A binder for this site faces a mixed chemical problem: it has to cover tryptophan, proline and leucine side chains, which favor nonpolar company, while accommodating nearby acids and lysines, which need water or polar partners. The target is a DNA-binding response regulator of the LytR/AlgR family from Chitinophagaceae, and the sequence shown may be a single domain of it. All structures and binding effects here are computed predictions, not experimental measurements.

Target sequence: MIRCIAVDDEPWALALLSDYIRKVPFLQLELATGNPIEALQLVQNGQADLAFLDIQMPEITGMQFMKIIGNKCRVILTTAYSEYALDGYDFQVIDYLLKPISFDRFYKAALRAQEQLQPQPQIAAVIEKEKETTAPEYIFIKSDSRIVKVTLNELLYIEGLKDYIAVHTSKGKIIALENMKTMEAGLPAGRFMRVHKSYIVALEQISTIERNRIFIREASIPIGDTYRDPFFAAIQGRHFG

Starting minibinder, 73 residues: MKKRPKELTEEHLRRLVDAIEDKDYEEIFEIVKEIFGSEKDAYAFLRFFGREYLAKGKFNVSEEELLELFKKF

Backbone model:
């Protein structure tokens, strides 16, 4: 559970954020307030992990709020403006939400917060560290309310779908609430390789490589420009001709 | 002076009451956007609605109450 606060001087925004937070099972609303001083006290007492923070508040701006809390609490900014005068790099904000906030954008921001605040040790990462075994390797992937076992010999490729991934296996497709970076880190590097911002492939499952595309069964997978050299370097030892 | 609705019908009011009861924030915004004809004015009205109604602890609203809010805005 990520302990959240919502700080916004507009009652509409507080009602919306409160409702959205309650709809997300890994978020817990600790405080929704138009008073930034009340919120600062809660953060400084260590009672909040994540703040949904309005940039444009009359007494203390969101930028000033972030300067005060430092790294005690992670931040998702909310704003009514589309301009990018916001320099989130300096404050390590997780995401920016443009008002009016859609649930899809909110949920995507919540997922990014989960990744950064509660990086669960991937079952695959634990399995990777025990790679001296010769038995078939497997991972566990959370899909909806279930944990699904995936044998790595059956894993064909992984496709990025905005906030979700599709794990393509010989037995079917699994949709999981996970990101490509976490999956890449959790899979055996000698067997799986990221070849595109949206694709990780199983090297053993590749049937053909033609013109910058990888073919795995019926799928045609593009190789991204920045992934090209590492990919071809990785297969060079198995390349005749 | 505040912006006036471009078009406000009884159907708009019924749809808006239903969307508010469902807490369908995206639909609420779309309906108010239809009423005013602009995102900027729609969001301005929703801020006004929040201050006049939500801040006072009420969320569900009748068609008559909505009409009064549109007149006040």
């Amino acid at each position: 559970m990520i302990r959240c606060i919502a700080v916004d001087d507009e009652p509409w925004a507080l009602a919306l954020l409160s409702d959205y937070i309650r709809k997300v099972p890994f978020l817990q609303l600790e405080l929704a307030t138009g008073n930034p001083i009340e919120a600062l006290q809660l953060v400084q007492n260590g009672q909040a992990d994540l703040a949904f923070l309005d940039i444009q508040m009359p007494e203390i701006t969101g930028m000033q709020f972030m300067k005060i809390i430092g790294n005690k609490c992670r931040v998702i900014l909310t704003t009514a403006y589309s301009e990018y005068a916001l320099d989130g790099y300096d404050f390590q904000v997780i995401d920016y939400l443009l008002k009016p906030i859609s649930f899809d954008r909110f949920y995507k921001a919540a997922l990014r917060a989960q990744e950064q605040l509660q990086p669960q040790p991937q079952i695959a990462a634990v399995i990777e560290k025990e790679k001296e075994t010769t038995a078939p390797e497997y991972i566990f992937i959370k899909s909806d309310s279930r944990i699904v076992k995936v044998t790595l010999n059956e894993l064909l490729y992984i496709e990025g779908l905005k906030d979700y991934i599709a794990v393509h296996t010989s037995k079917g497709k699994i949709i999981a609430l996970e990101n490509m970076k976490t999956m890449e880190a959790g899979l055996p590097a000698g067997r799986f390789m990221r070849v595109h911002k949206s694709y990780i492939v199983a090297l053993e499952q590749i049937s053909t490589i033609e013109r910058n595309r990888i073919f795995i069964r019926e799928a045609s997978i593009p190789i991204g420009d920045t992934y090209r050299d590492p990919f071809f370097a990785a297969i060079q030892g198995r390349h005749f001709g | 002076m505040k912006k006036r609705p471009k078009e406000l019908t009884e159907e708009h009011l019924r749809r808006l009451v239903d969307a508010i009861e469902d807490k369908d924030y995206e639909e609420i915004f779309e309906i108010v956007k239809e009423i005013f004809g602009s995102e900027k004015d729609a969001y301005a009205f929703l801020r006004f609605f929040g201050r006049e109604y939500l801040a006072k602890g009420k969320f569900n609203v009748s068609e008559e109450e909505l009409l009064e809010l549109f007149k006040k805005f």

The starting binder meets the target through its second and third helices. Each trial edits the current lead, which at first is this starting design, and is compared with it.

What happens with A55P, in the binder's third helix? The edit is predicted to boost binding, and it is carried forward. Alanine rests against target P11, and proline keeps that contact, while binder Y25 gains a hydrogen bond to target D19. The proline ring may fit P11 more closely or restrain the local backbone in a useful shape.

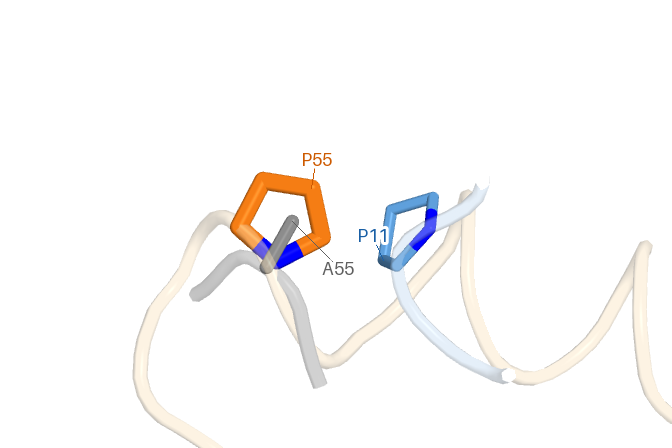
The A55P edit beside target P11, with the old side chain in gray, the new one in orange and the target in blue. Throughout, dashed lines are the polar contacts of just the one model drawn; the text follows the consensus of the predictions, so the two can differ.

How does F29E, in the second helix, affect the design? Predicted affinity is much lower, so F29 stays. The phenylalanine lies against target P100, whereas the glutamate variant cannot be placed reliably on the target. A likely reason is that a charged carboxylate is a poor substitute for an aromatic face against proline's nonpolar ring.

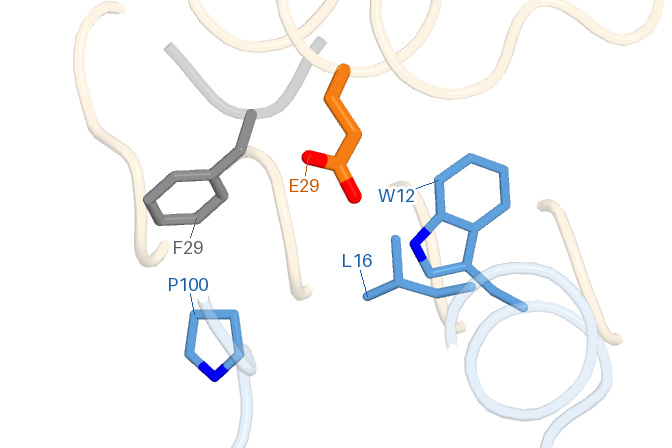
The F29E edit with target W12, L16 and P100.

What does Y25I do, a turn earlier in that helix? This variant is expected to be a far weaker binder and is set aside. Y25 touches target W12, A15, L16, D19 and Y20, and hydrogen bonds to D19 and the backbone of A15. With isoleucine, no dependable binding arrangement emerges. It is still hydrophobic, but probably cannot replace the ring's reach, and it has no hydroxyl for hydrogen bonding.

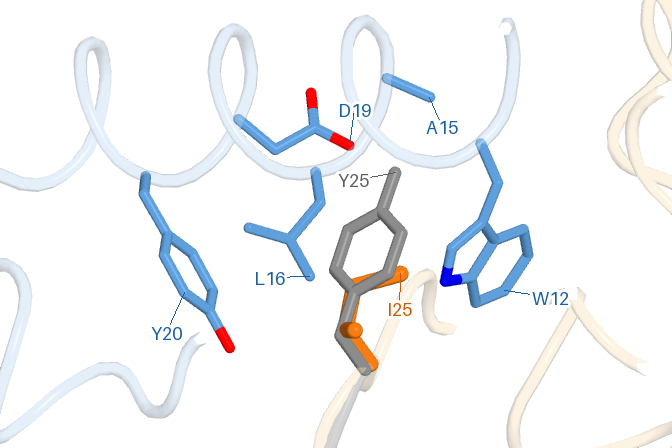
The Y25I variant laid onto the earlier pose, with target W12, A15, L16, D19 and Y20.

What follows from L46A, in the third helix? It is predicted to diminish binding sharply, and the current lead stands. Leucine sits against target W12, while the alanine variant's position on the target is uncertain. Trimming the side chain to a methyl group plausibly leaves part of the tryptophan uncovered.

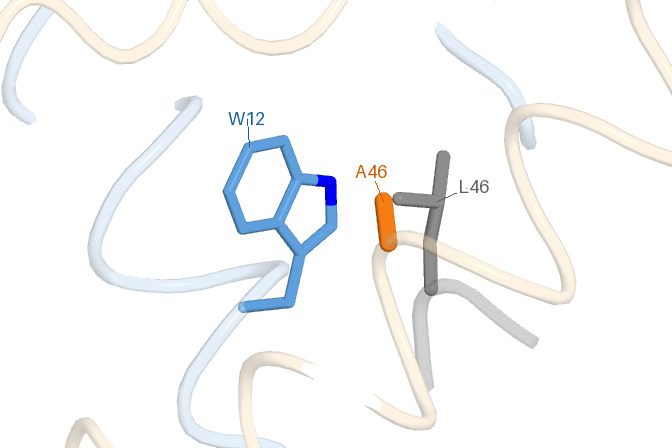
The L46A edit beside target W12.

How does a larger side chain fare there, with L46F? The variant is predicted to bind much more weakly and is not kept. Phenylalanine could in principle take over leucine's contact with target W12, but no trustworthy complex results. Its flat, rigid ring may not fit the space that a branched leucine fills.

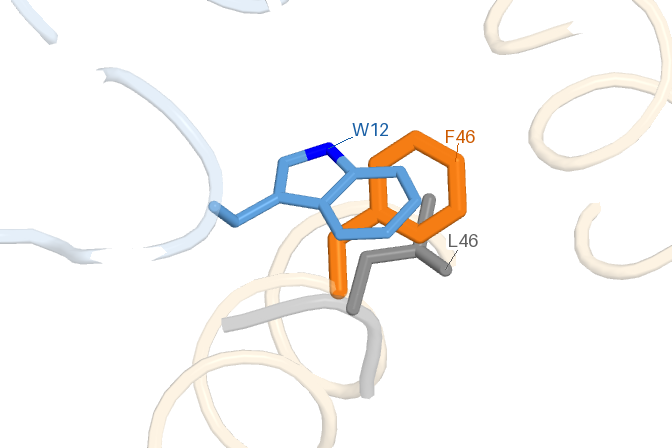
The L46F variant laid onto the earlier pose, with target W12.

What about G50Y, one turn further along? Predicted affinity falls steeply, so glycine remains. G50 only grazes target P11 and W12, and the tyrosine variant has no well-defined placement. Glycine's lack of a side chain may be what lets this helix approach so closely, leaving no room for a ring.

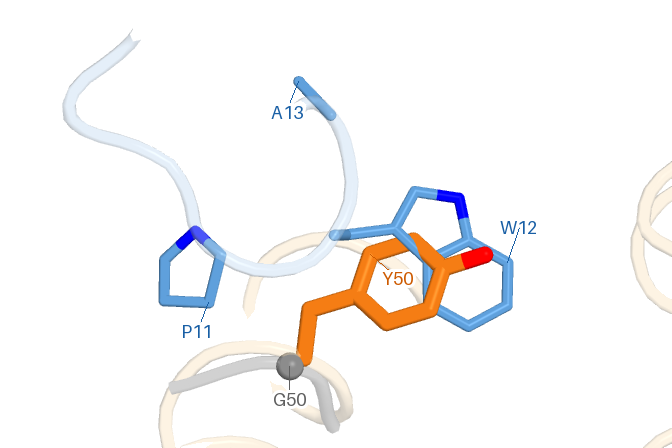
The G50Y variant laid onto the earlier pose, with target P11, W12 and A13.

Back at binder position 46, what does L46Y bring? It is expected to make a much weaker binder, and leucine is retained. Like leucine, Y46 contacts target W12, and its backbone also hydrogen bonds to that residue. Elsewhere, binder D24 gains a salt bridge to target K162, and binder E26 and Y43 gain contacts with target S102 and A80, respectively. These gains do not explain the result, and they show that added contacts need not mean a better design.

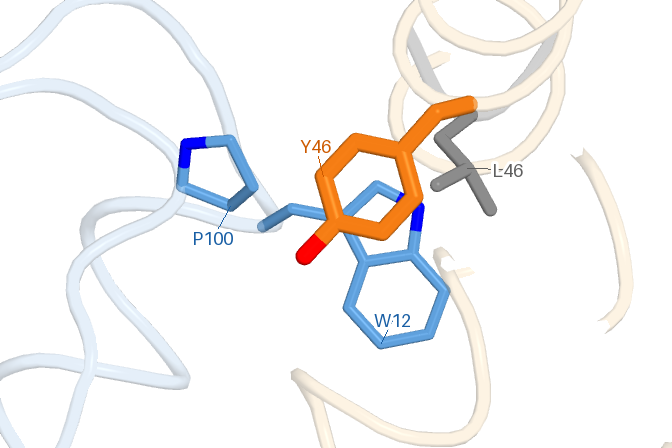
The L46Y edit with target W12 and P100, the old binder laid onto the new pose.

How does L46M, a swap of similar size, compare? Predicted affinity is far lower, and the current lead is unchanged. Methionine is nonpolar, but the complex is too uncertain to show whether it preserves the contact with target W12. Since smaller, aromatic and flexible replacements all fare badly, leucine's particular branched shape seems to matter.

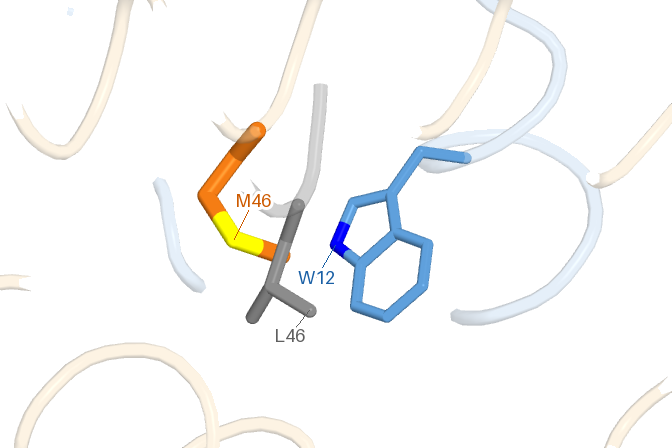
The L46M edit beside target W12.

What is the effect of R51V, also in the third helix? The edit is predicted to diminish binding greatly and is dropped. In the current lead, R51 only brushes target D9, E10 and P11, yet the valine variant finds no convincing placement. Losing a positive charge near these acids may be costly, and valine's branching close to the backbone also suits helices less well.

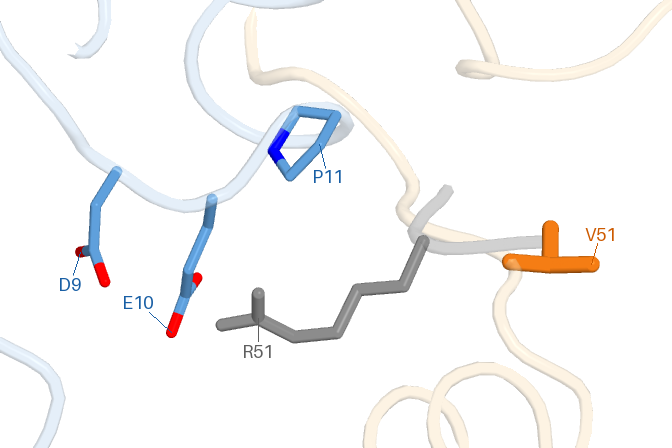
The R51V variant laid onto the earlier pose, with target D9, E10 and P11.

What comes of I28A, in the second helix? The design is predicted to bind far more weakly, so I28 stays. Isoleucine presses against target W12, whereas alanine makes no lasting contact, and the binder shifts on the target. This suggests that bulk at this position helps set the binder's orientation.

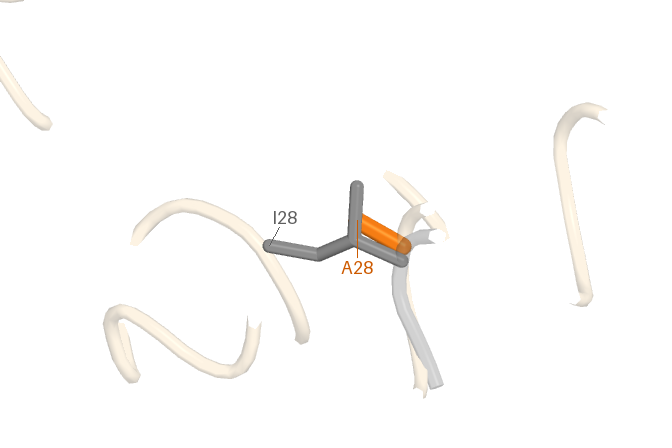
The I28A edit, the old binder laid onto the new pose, with no target residue close enough to draw.

How does E63M, in the fourth helix, turn out? Predicted affinity is higher, and the edit joins A55P in the current lead. Neither glutamate nor methionine touches the target consistently. Elsewhere, binder D22 gains a hydrogen bond to target H196, binder E26 settles against target S102, and binder R51 against target P11. The effect is presumably indirect, perhaps through the binder's own packing or its reduced negative charge, but the contacts do not establish a cause.

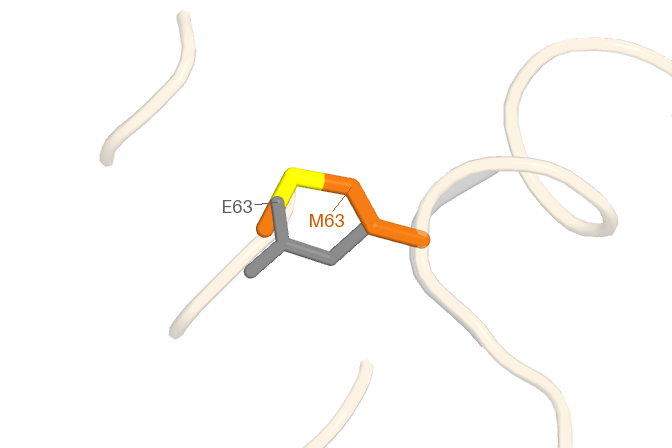
The E63M edit, the old binder laid onto the new pose, with no target residue near enough to show.

What does F49H change in the third helix? A much weaker binder is expected, and the edit is not adopted. F49 leans on target W12, while the histidine variant cannot be positioned with confidence. Histidine keeps a ring, but a smaller and more polar one, which probably covers the tryptophan poorly.

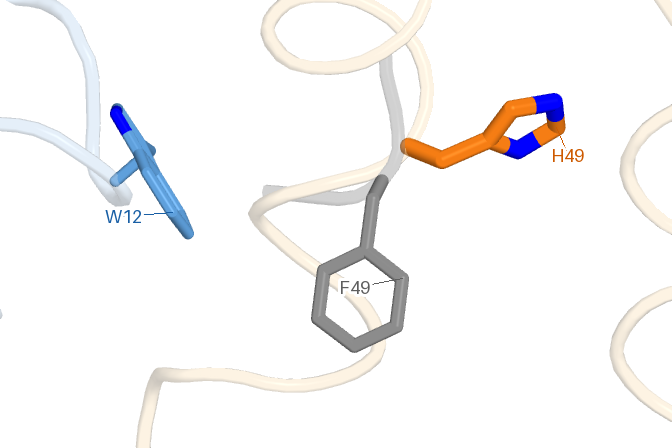
The F49H edit beside target W12.

What about K23R, in the loop before the second helix? The variant is predicted to bind more tightly and becomes the current lead. Lysine makes only glancing contact with target D19, whereas arginine forms a salt bridge with it. The charge is unchanged, so the benefit probably comes from arginine's longer reach and its guanidinium group, which pairs well with a carboxylate.

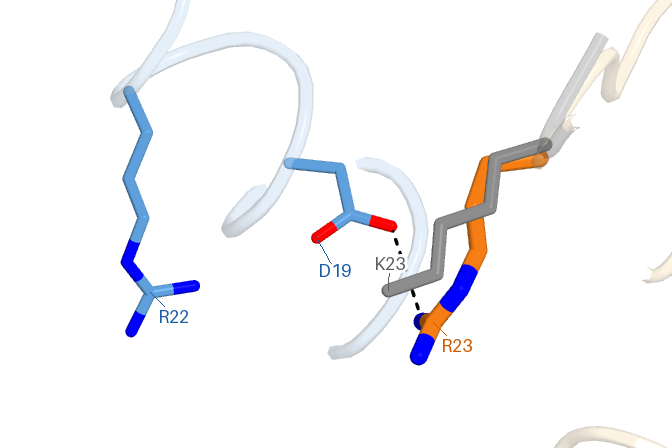
The K23R edit with target D19 and R22.

How does the design respond to F59W, in the loop after the third helix? Predicted affinity is about the same, so the current lead keeps F59. The phenylalanine contacts target W12, while the tryptophan meets target A15 instead. Binder Y25 gains a hydrogen bond to the backbone of target L16, and binder Y43 gains contact with target W12, but the salt bridge that binder R51 now makes with target D9 is lost. The gains and losses may roughly cancel.

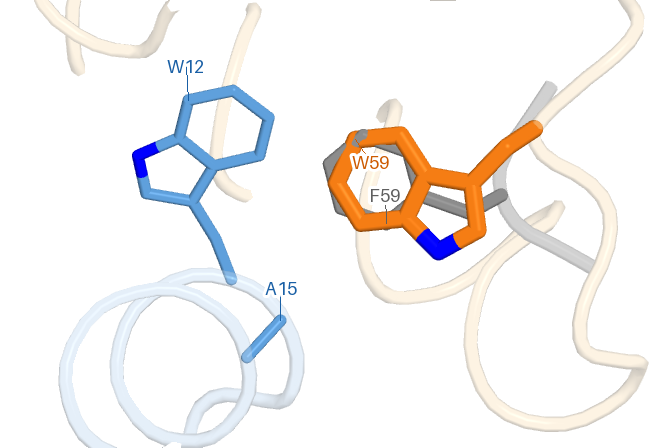
The F59W edit with target W12 and A15.

What happens when F49L puts an aliphatic side chain at binder position 49? It is predicted to diminish binding markedly, and F49 is kept. Leucine still touches target W12, but binder P55 loses contact with target P11, and binder F59 with W12. Taken with the histidine result, this suggests that a large nonpolar ring is needed here, perhaps also to hold neighboring binder residues in place.

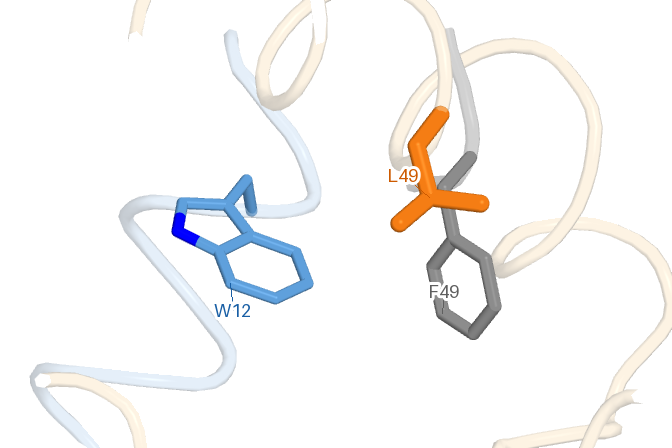
The F49L edit beside target W12.

The best design overall carries A55P, E63M and K23R. It is predicted to bind far more tightly than the starting design, and its interface is modelled with confidence.

Final sequence: MKKRPKELTEEHLRRLVDAIEDRDYEEIFEIVKEIFGSEKDAYAFLRFFGREYLPKGKFNVSMEELLELFKKF

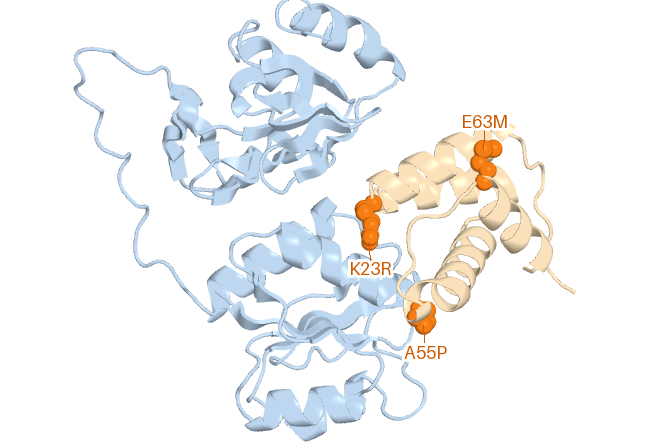
The whole final complex, with the target in pale blue, the binder in pale orange and the side chains changed by K23R, A55P and E63M as orange spheres.

The predictions favor a closely fitted nonpolar surround for target W12, built from binder Y25, I28, L46 and F49, with L54 and F59 also in contact. Among the side chains tried, they prefer tyrosine at binder position 25 for packing and hydrogen bonding, isoleucine at 28, leucine at 46 and phenylalanine at 49, while 59 tolerates either phenylalanine or tryptophan. They also favor rings against the target's prolines, with binder F29 on P100 and binder P55 on P11. Away from the interface, methionine is preferred to glutamate at binder position 63.

Around this center, the favored design matches the target's charges. Binder R23 and R51 pair with target D19 and D9, respectively, and binder E21 and D24, which no trial tests, pair with target R213 and K162. The predictions argue against shrinking or reshaping the side chains at binder positions 25, 28, 46 and 49, putting an acid at 29, replacing R51 with a short nonpolar residue, or crowding G50 with a bulky ring.